The bacterial RNA-binding protein KhpA poses a problem of mixed charge. One side of the site is a set of acidic strands with an exposed phenylalanine, and the other is a helical face bearing arginines and histidine. A binder must complement both while covering the nonpolar surface among the charges.

Target sequence: MTEPSADVRVLIELIAKALVDAPDEVFVEQFDDGVIELEVAESDVGKVIGRQGRTARAFRSLLSAAGHRAHKRYTLEIIE

Starting antibody Fv, heavy and light chains: VH: EVKLHQSGAELVNPGASVKISCKAPGYTSDKEIFEWVKQRPGHGLEWIGEIRPSKGKINYNEKFKDKATFTADTSSNTAYMQLSSLTSDDSAVYYCAKGALQYWGQGTTVTVSS VL: DIELTQSPSSMYASLGERVTITCKASQDVEDELNWFQQKPGKSPKTLIYHAKWLEDGVPSRFSGSGSGQDYSLIISSLEFEDMGIYYCLQLLKKPFTFGGGTKLELK

Predicted starting complex, target first:
């Protein structure tokens, strides 16, 4: 995270691994044009979404700010 | 900055099928997502769905699952949408798009006669 | 599906006028709300993404505000080239859905 075009895939991956019970089942893929897919173990989906979506909203806020700084648009998909 | 090129306008009979192409420029990628949108005068815009060719994954809007079929040719970076059993309700402009609707093709007008 | 209700459906406004278009979502869309403009015979053009960020190349007279279920697009001083149809679009849940549009015409 040292440049405006920092690797947001790695950032999302690190944060998600810190939040879940099965970090080895965390997979993050960045598609063309800014779509970022986050997959976790089925039992961990609630941990990355959070109560009333609060955790997912935090992920989206981070990506929104990072994208604005980098002149890019990121769209987060959490696989359920 | 991404230019999507769609196939030309179609005039078709009721009950027929039509296949619309959408070509993305540049080198082939294993991270492509293509999306499709329908626009009818007076009925606004509707997201039809998406295809992720390299993942073999397709997500249809439930309203269109029996109308639209997505395919792709990854070697040419081209996505296709086939519309079947055409009726007058299918007359519309159809767009392909990328990047969660960030980039749009020029549109393909489909007119179903009678 | 998340429904988006735009208001007004059409309007007339004078050059230099402040224009406000609203979009109400049937549920919280978590700022995953874009605004785009479509001129006759043209493809859509994004103006605002993530509710508030101005797309590169879009004039600064455009702005977006709101959160939760209630969002607004504002044109601070209407220009002739701003005529067209404006739509909101939610990108939180598939299927992605669009507002009904707002046709903006010169008075």
């Amino acid at each position: 995270m040292t440049e405006p075009s920092a690797d947001v895939r790695v950032l999302i991956e690190l944060i998600a691994k810190a939040l879940v019970d099965a970090p080895d089942e965390v997979f993050v893929e960045q598609f063309d044009d800014g779509v970022i897919e986050l997959e976790v173990a089925e039992s961990d989906v609630g941990k990355v979404i959070g109560r009333q979506g609060r955790t997912a909203r935090a992920f989206r806020s981070l990506l929104s700010a990072a994208g604005h700084r980098a002149h890019k648009r990121y769209t987060l998909e959490i696989i359920e | 900055e991404v230019k999507l090129h769609q196939s030309g306008a179609e005039l078709v009979n009721p009950g027929a099928s039509v296949k619309i192409s959408c070509k993305a420029p540049g080198y082939t990628s294993d991270k492509e997502i293509f999306e499709w949108v329908k626009q009818r005068p007076g009925h606004g815009l509707e997201w039809i769905g998406e295809i992720r060719p390299s993942k073999g994954k397709i997500n249809y809007n439930e309203k269109f699952k029996d109308k639209a079929t997505f395919t792709a040719d990854t070697s040419s970076n081209t996505a296709y949408m086939q519309l079947s059993s055409l009726t007058s309700d299918d007359s519309a402009v159809y767009y392909c798009a990328k990047g969660a609707l960030q980039y749009w093709g020029q549109g393909t007008t489909v007119t179903v006669s009678s | 599906d998340i429904e988006l209700t735009q208001s007004p459906s059409s309007m007339y406004a004078s050059l230099g006028e402040r224009v406000t278009i609203t979009c109400k979502a049937s549920q919280d869309v978590e700022d995953e709300l874009n605004w785009f403009q479509q001129k006759p015979g043209k493809s859509p053009k994004t103006l605002i993404y993530h509710a508030k960020w101005l797309e590169d190349g879009v004039p600064s007279r455009f702005s977006g505000s709101g959160s939760g279920q209630d969002y607004s697009l504002i044109i601070s001083s209407l220009e002739f080239e701003d005529m067209g149809i404006y739509y909101c679009l939610q990108l939180l849940k598939k299927p992605f859905t669009f507002g009904g549009g707002t046709k903006l015409e010169l008075k």

Numbering runs sequentially along each chain, without an antibody scheme. Antibody residues are marked heavy or light. Each round changes the parent, the best design so far. All structures and binding effects here are computed, not measured in a laboratory.

## Round 1: heavy Gly99

Problem: What does heavy G99D do in CDR-H3?

Solution: It is predicted to diminish binding sharply. The glycine only grazes target Asp33 and Arg73, and the variant cannot be placed reliably. A new carboxylate may crowd the loop and repel target Asp33.

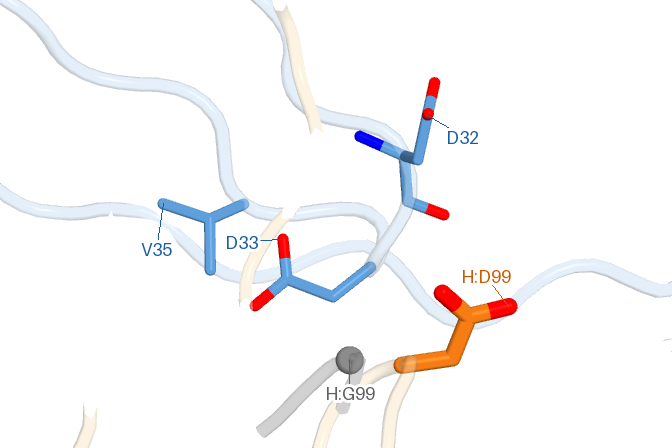
Heavy G99D near target Asp32, Asp33 and Val35, with the old side chain gray, the new one orange and target residues blue. The close-ups each come from a single predicted structure, whose polar contacts are dashed; the discussion ignores those that don't recur across predictions.

## Round 2: heavy Tyr103

Problem: How does a larger ring, heavy Y103W, fare in CDR-H3?

Solution: It ranks far lower. Both rings rest against target Asp33. Heavy Gly99 and Gln102 gain hydrogen bonds, but heavy Ala100 leaves target Thr75 and light Asp56 releases target His71. The indole may disturb neighboring loops, though this trade hardly explains so large a drop.

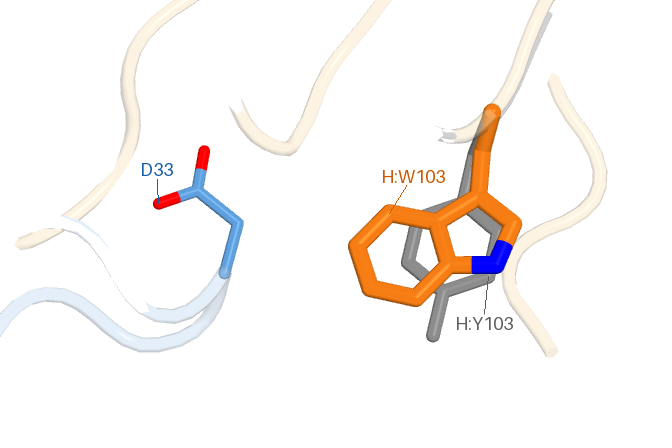
Heavy Y103W beside target Asp33.

## Round 3: heavy Ser29

Problem: What follows from heavy S29F in CDR-H1?

Solution: The complex is predicted to be greatly destabilized. Serine hydrogen-bonds to target Asp32, while the variant has no dependable binding geometry. A phenyl ring cannot replace that hydroxyl and is probably too bulky.

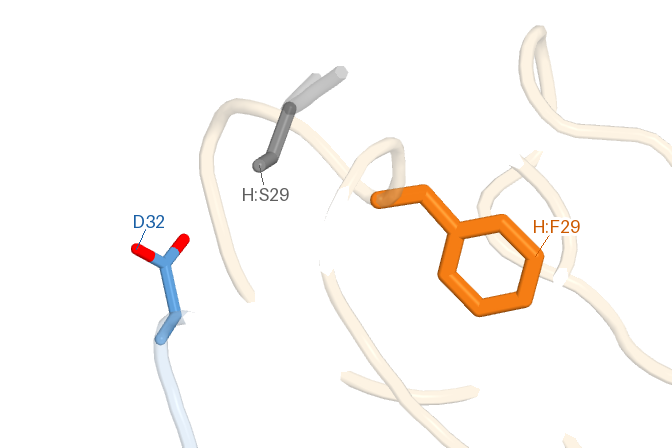
Heavy S29F beside target Asp32.

## Round 4: light Trp53

Problem: What is the effect of light W53H in CDR-L2?

Solution: It underperforms in silico. Histidine preserves the hydrogen bond to target Ser64 but loses tryptophan's contact with target His68, and light His50 loses its own bond to that serine. The broader ring seems to cover this helix better.

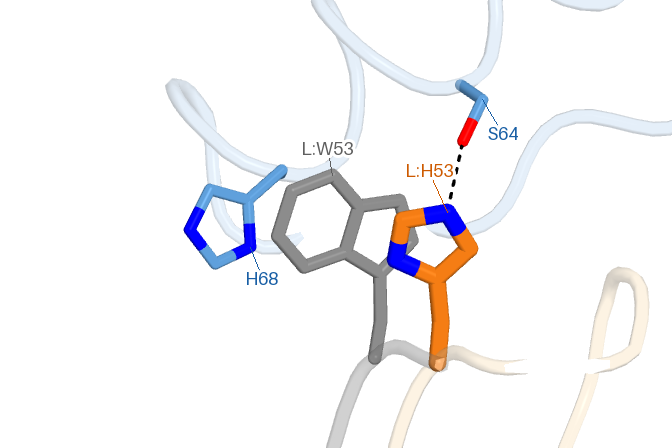
Light W53H with target Ser64 and His68.

## Round 5: heavy Lys31

Problem: How does heavy K31R, which conserves charge in CDR-H1, compare?

Solution: It is computed to be highly unfavorable. Lysine lies along target Glu29 and Phe31, forms a salt bridge with the glutamate, and makes a backbone-to-backbone hydrogen bond with target Asp32. Arginine yields no trustworthy arrangement, suggesting that shape matters as well as charge.

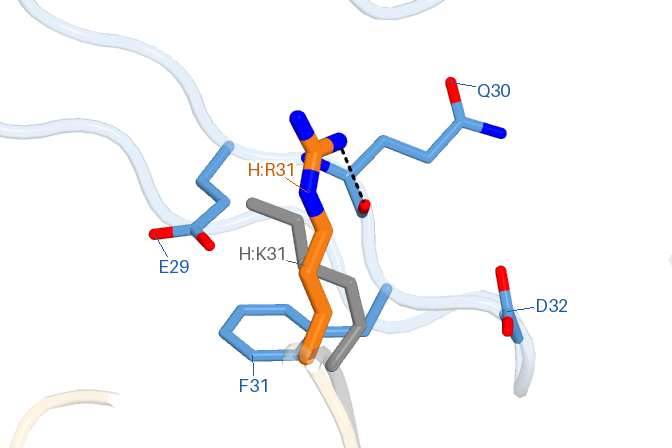
Heavy K31R with target Glu29, Gln30, Phe31 and Asp32.

## Round 6: light Tyr49

Problem: What happens when light Y49F removes a framework hydroxyl?

Solution: The variant ranks lower. Either ring sits against target Arg73, so the contacts leave the loss unexplained. The hydroxyl may suit these polar surroundings.

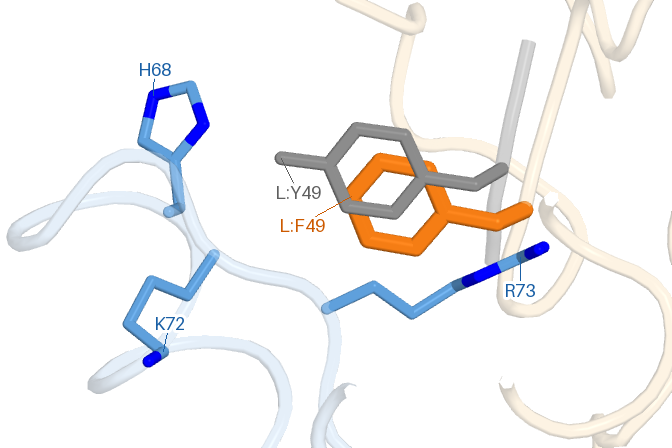
Light Y49F with target His68, Lys72 and Arg73.

## Round 7: heavy Arg52

Problem: What comes of heavy R52G in CDR-H2?

Solution: Binding is predicted to diminish. Arginine covers target Phe31 and bridges target Glu37 and Glu77, whereas glycine holds nothing. The antibody shifts, losing the heavy Ser29 hydrogen bond and the heavy Lys98 salt bridge, and bringing heavy Glu35 near target Asp33. The arginine apparently anchors the orientation.

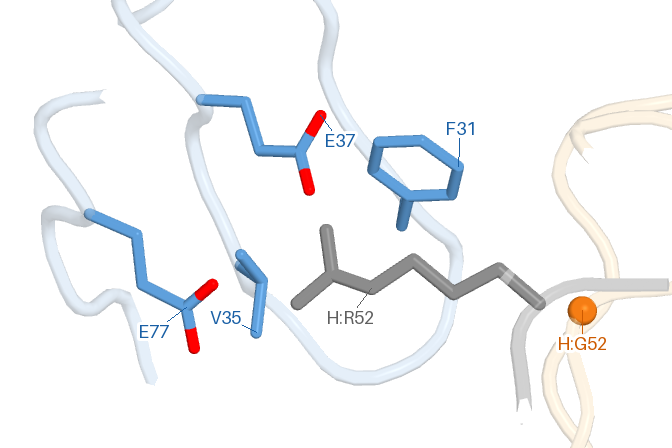
Heavy R52G with target Phe31, Val35, Glu37 and Glu77.

## Round 8: light Lys94

Problem: How does light K94L perform in CDR-L3?

Solution: It underperforms badly in silico. Lysine pairs with target Glu77, and with leucine the docking becomes uncertain. Heavy Glu50 also lies near that glutamate, so the positive charge may be offsetting their repulsion.

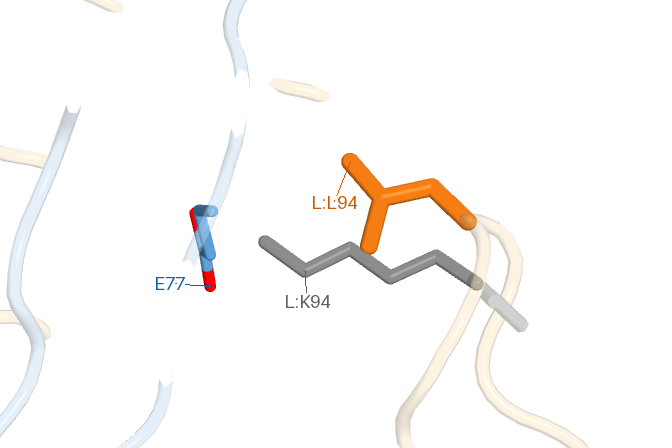
Light K94L beside target Glu77.

## Round 9: heavy Lys31

Problem: What about a small polar residue in CDR-H1, heavy K31S?

Solution: This ranks far below the parent. No reliable complex emerges, and serine lacks the reach and charge for lysine's contacts with target Glu29 and Phe31. Together with round 5, this suggests a need for a long, slender cation.

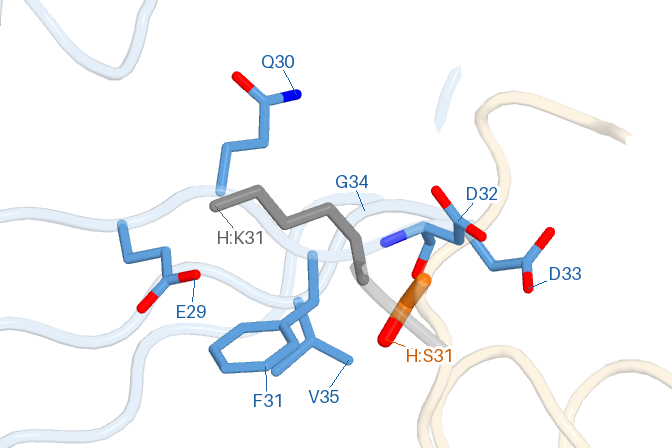
Heavy K31S laid onto the parent's pose, with target residues Glu29 through Val35.

## Round 10: light Asp56

Problem: Where does light D56G, in CDR-L2, rank?

Solution: It ranks lower than the parent. Aspartate hydrogen-bonds to target His71, and glycine makes no lasting contact. This peripheral bond appears to contribute.

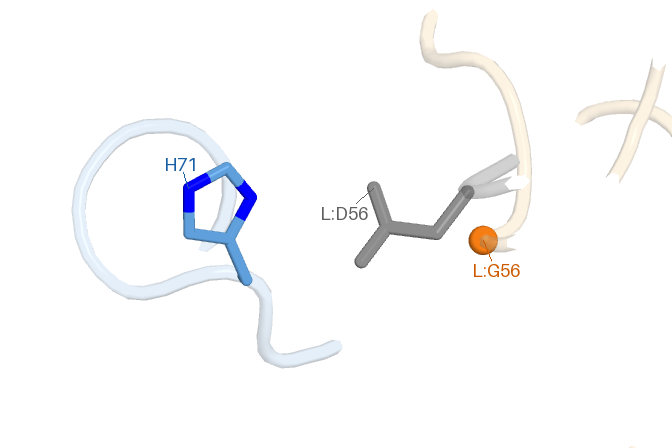
Light D56G beside target His71.

## Round 11: heavy Glu32

Problem: What does heavy E32Q do in CDR-H1?

Solution: It is predicted to boost binding and becomes the parent. The glutamate sits close to the like-charged target Asp32, while neutral glutamine merely brushes that residue and target Phe31. Relief of repulsion probably outweighs the loss of light His50's hydrogen bond to the target Tyr74 backbone.

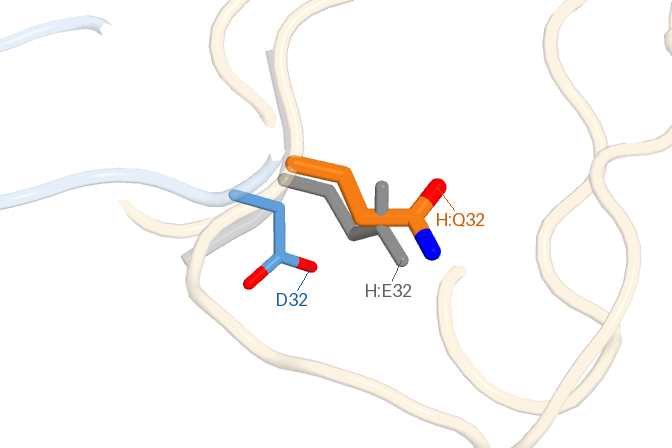
Heavy E32Q beside target Asp32.

## Round 12: heavy Ser54

Problem: How does heavy S54A fare in CDR-H2?

Solution: It outperforms the parent in silico and is carried forward. Serine scarcely reaches target Phe31, and alanine has no persistent contact. Elsewhere, light Tyr49 gains a hydrogen bond and light Asp56 a salt bridge to target Arg73, while light His50 meets target Arg60. Any benefit looks indirect, and its cause is unclear.

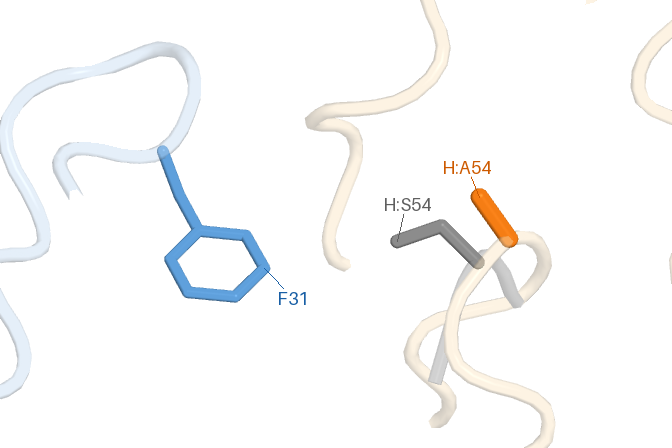
Heavy S54A near target Phe31.

## Round 13: light Leu92

Problem: What results from light L92M in CDR-L3?

Solution: The change is computed to be unfavorable. Both side chains only skim target Arg60, so the contacts offer no explanation. Leucine's branched shape may support the loop better.

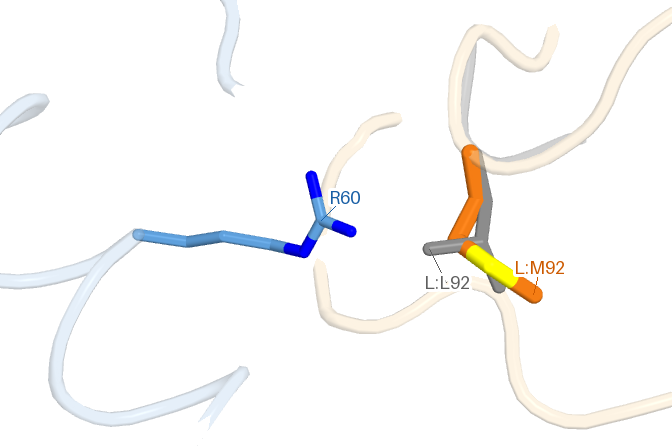
Light L92M near target Arg60.

## Round 14: light Glu55

Problem: How does a shorter acid, light E55D, compare in CDR-L2?

Solution: The ranking is essentially unchanged, and the parent stays. Both acids form a salt bridge with target Arg73, whose flexible side chain can probably accommodate either length.

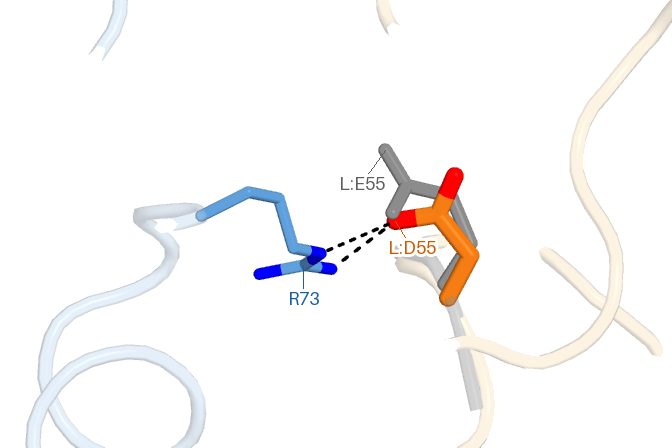
Light E55D beside target Arg73.

## Round 15: light Leu92

Problem: What does an aromatic residue, light L92W, bring to CDR-L3?

Solution: It is predicted to destabilize the complex severely. Tryptophan makes fuller contact with target Arg60 than leucine does, and heavy Tyr27, Arg52 and Gly99 gain contacts. However, heavy Lys55 leaves target Phe31, heavy Lys57 loses target Glu37, and heavy Tyr103 leaves target Asp33. As with methionine, replacing leucine may alter the loop's fit, here with distant effects.

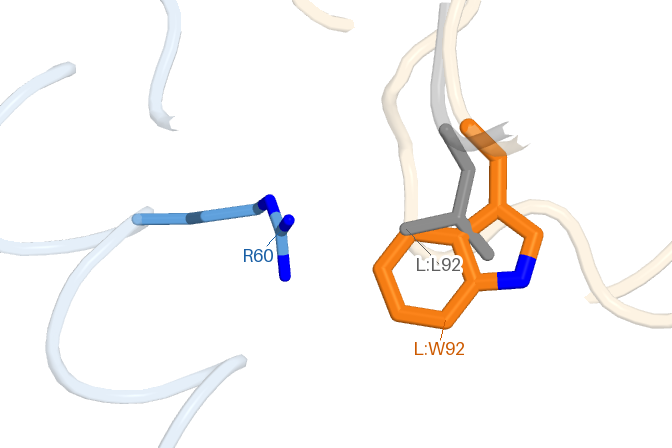
Light L92W beside target Arg60.

## Round 16: heavy Ser29

Problem: How does heavy S29W behave in CDR-H1?

Solution: It ranks much lower. The hydrogen bond to target Asp32 disappears with nothing in its place. Heavy Tyr103 also loses target Asp33, and light Tyr49 and Asp56 lose their polar bonds to target Arg73. Both aromatic replacements point to a preference for a small hydrogen-bond donor.

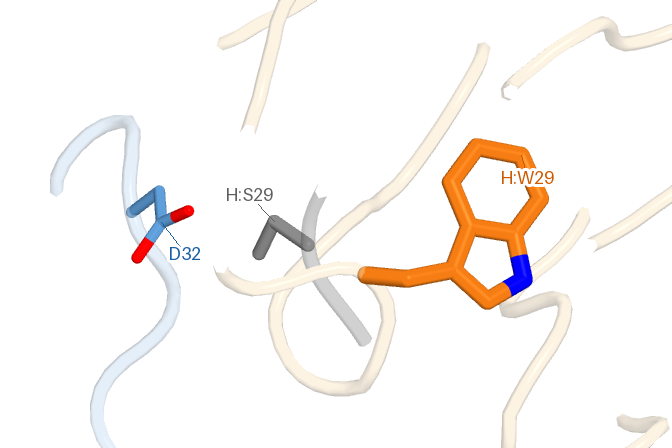
Heavy S29W near target Asp32.

## Round 17: heavy Lys98

Problem: What is the effect of heavy K98R in CDR-H3?

Solution: It performs about equally in silico and is not kept. Lysine lies against target Asp33 and forms a salt bridge with it. Arginine bridges both target Asp32 and Asp33, which heavy Tyr27 now contacts too. The added interactions bring no clear gain, perhaps because either cation meets the need.

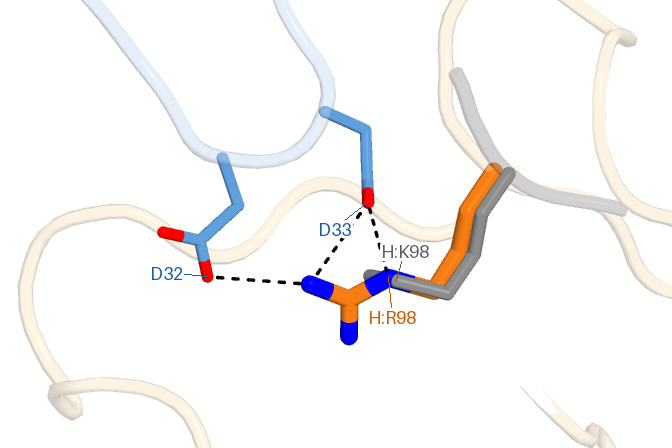
Heavy K98R with target Asp32 and Asp33.

## Round 18: light Glu30

Problem: What happens with light E30M in CDR-L1?

Solution: Binding is predicted to get a boost, and the change is kept. Glutamate's salt bridge to target Arg60 gives way to methionine nestling against target Gly53, Arg57 and Arg60, and light Leu92 closes in on the same Arg60. Covering the glycine and the arginines' hydrocarbon stems plausibly beats an exposed ion pair, especially as light Asp28 and Glu32 supply salt bridges to those arginines.

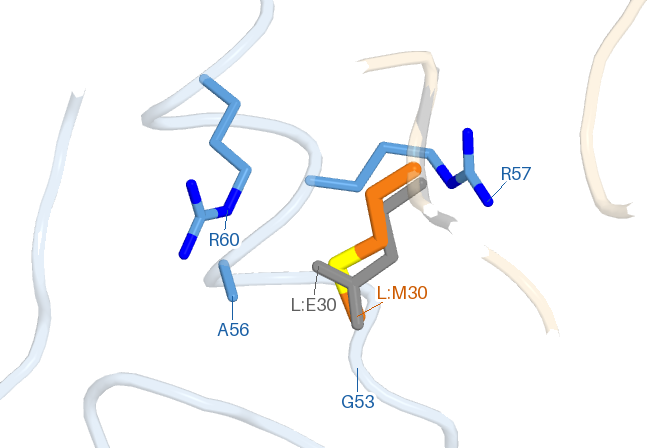
Light E30M with target Gly53, Ala56, Arg57 and Arg60.

## What the target favors

The best design combines heavy E32Q+S54A with light E30M. It ranks far higher than the start, with a confidently predicted interface.

Final sequences: VH: EVKLHQSGAELVNPGASVKISCKAPGYTSDKQIFEWVKQRPGHGLEWIGEIRPAKGKINYNEKFKDKATFTADTSSNTAYMQLSSLTSDDSAVYYCAKGALQYWGQGTTVTVSS VL: DIELTQSPSSMYASLGERVTITCKASQDVMDELNWFQQKPGKSPKTLIYHAKWLEDGVPSRFSGSGSGQDYSLIISSLEFEDMGIYYCLQLLKKPFTFGGGTKLELK

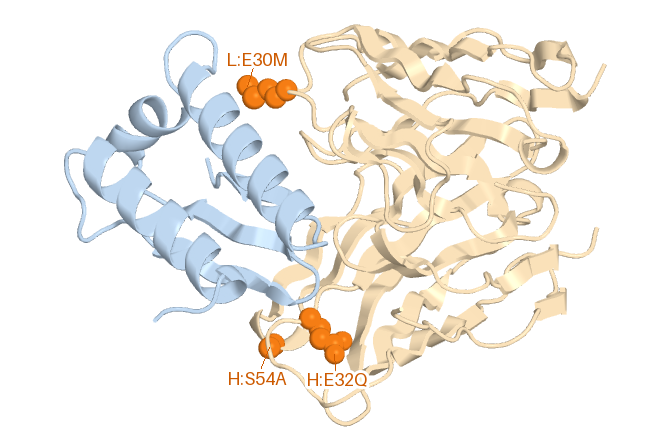
The final complex, with the target pale blue, the binder pale orange and the changed side chains as orange spheres.

On the acidic side, the predictions favor lysine at heavy 31 for target Glu29 and Phe31, arginine at heavy 52 for target Glu37 and Glu77, and lysine at light 94 for target Glu77. Heavy 98 accepts either cation opposite target Asp33. Near target Asp32, they favor a small donor at heavy 29 and neutral glutamine at heavy 32. Glycine at heavy 99, tyrosine at heavy 103 and alanine at heavy 54 are each preferred to the alternative tried.

On the basic side, they favor methionine at light 30 and leucine at light 92 around target Arg60, and tryptophan at light 53 against target Ser64 and His68. Target Arg73 suits tyrosine at light 49 and either acid at light 55, while target His71 suits aspartate at light 56.

The predictions disfavor acids beside target Asp32 and Asp33, extra bulk at heavy 29, heavy 103 or light 92, and removal of the anchoring cations. They also caution against assuming that a conservative swap is harmless or that an added contact means a better design.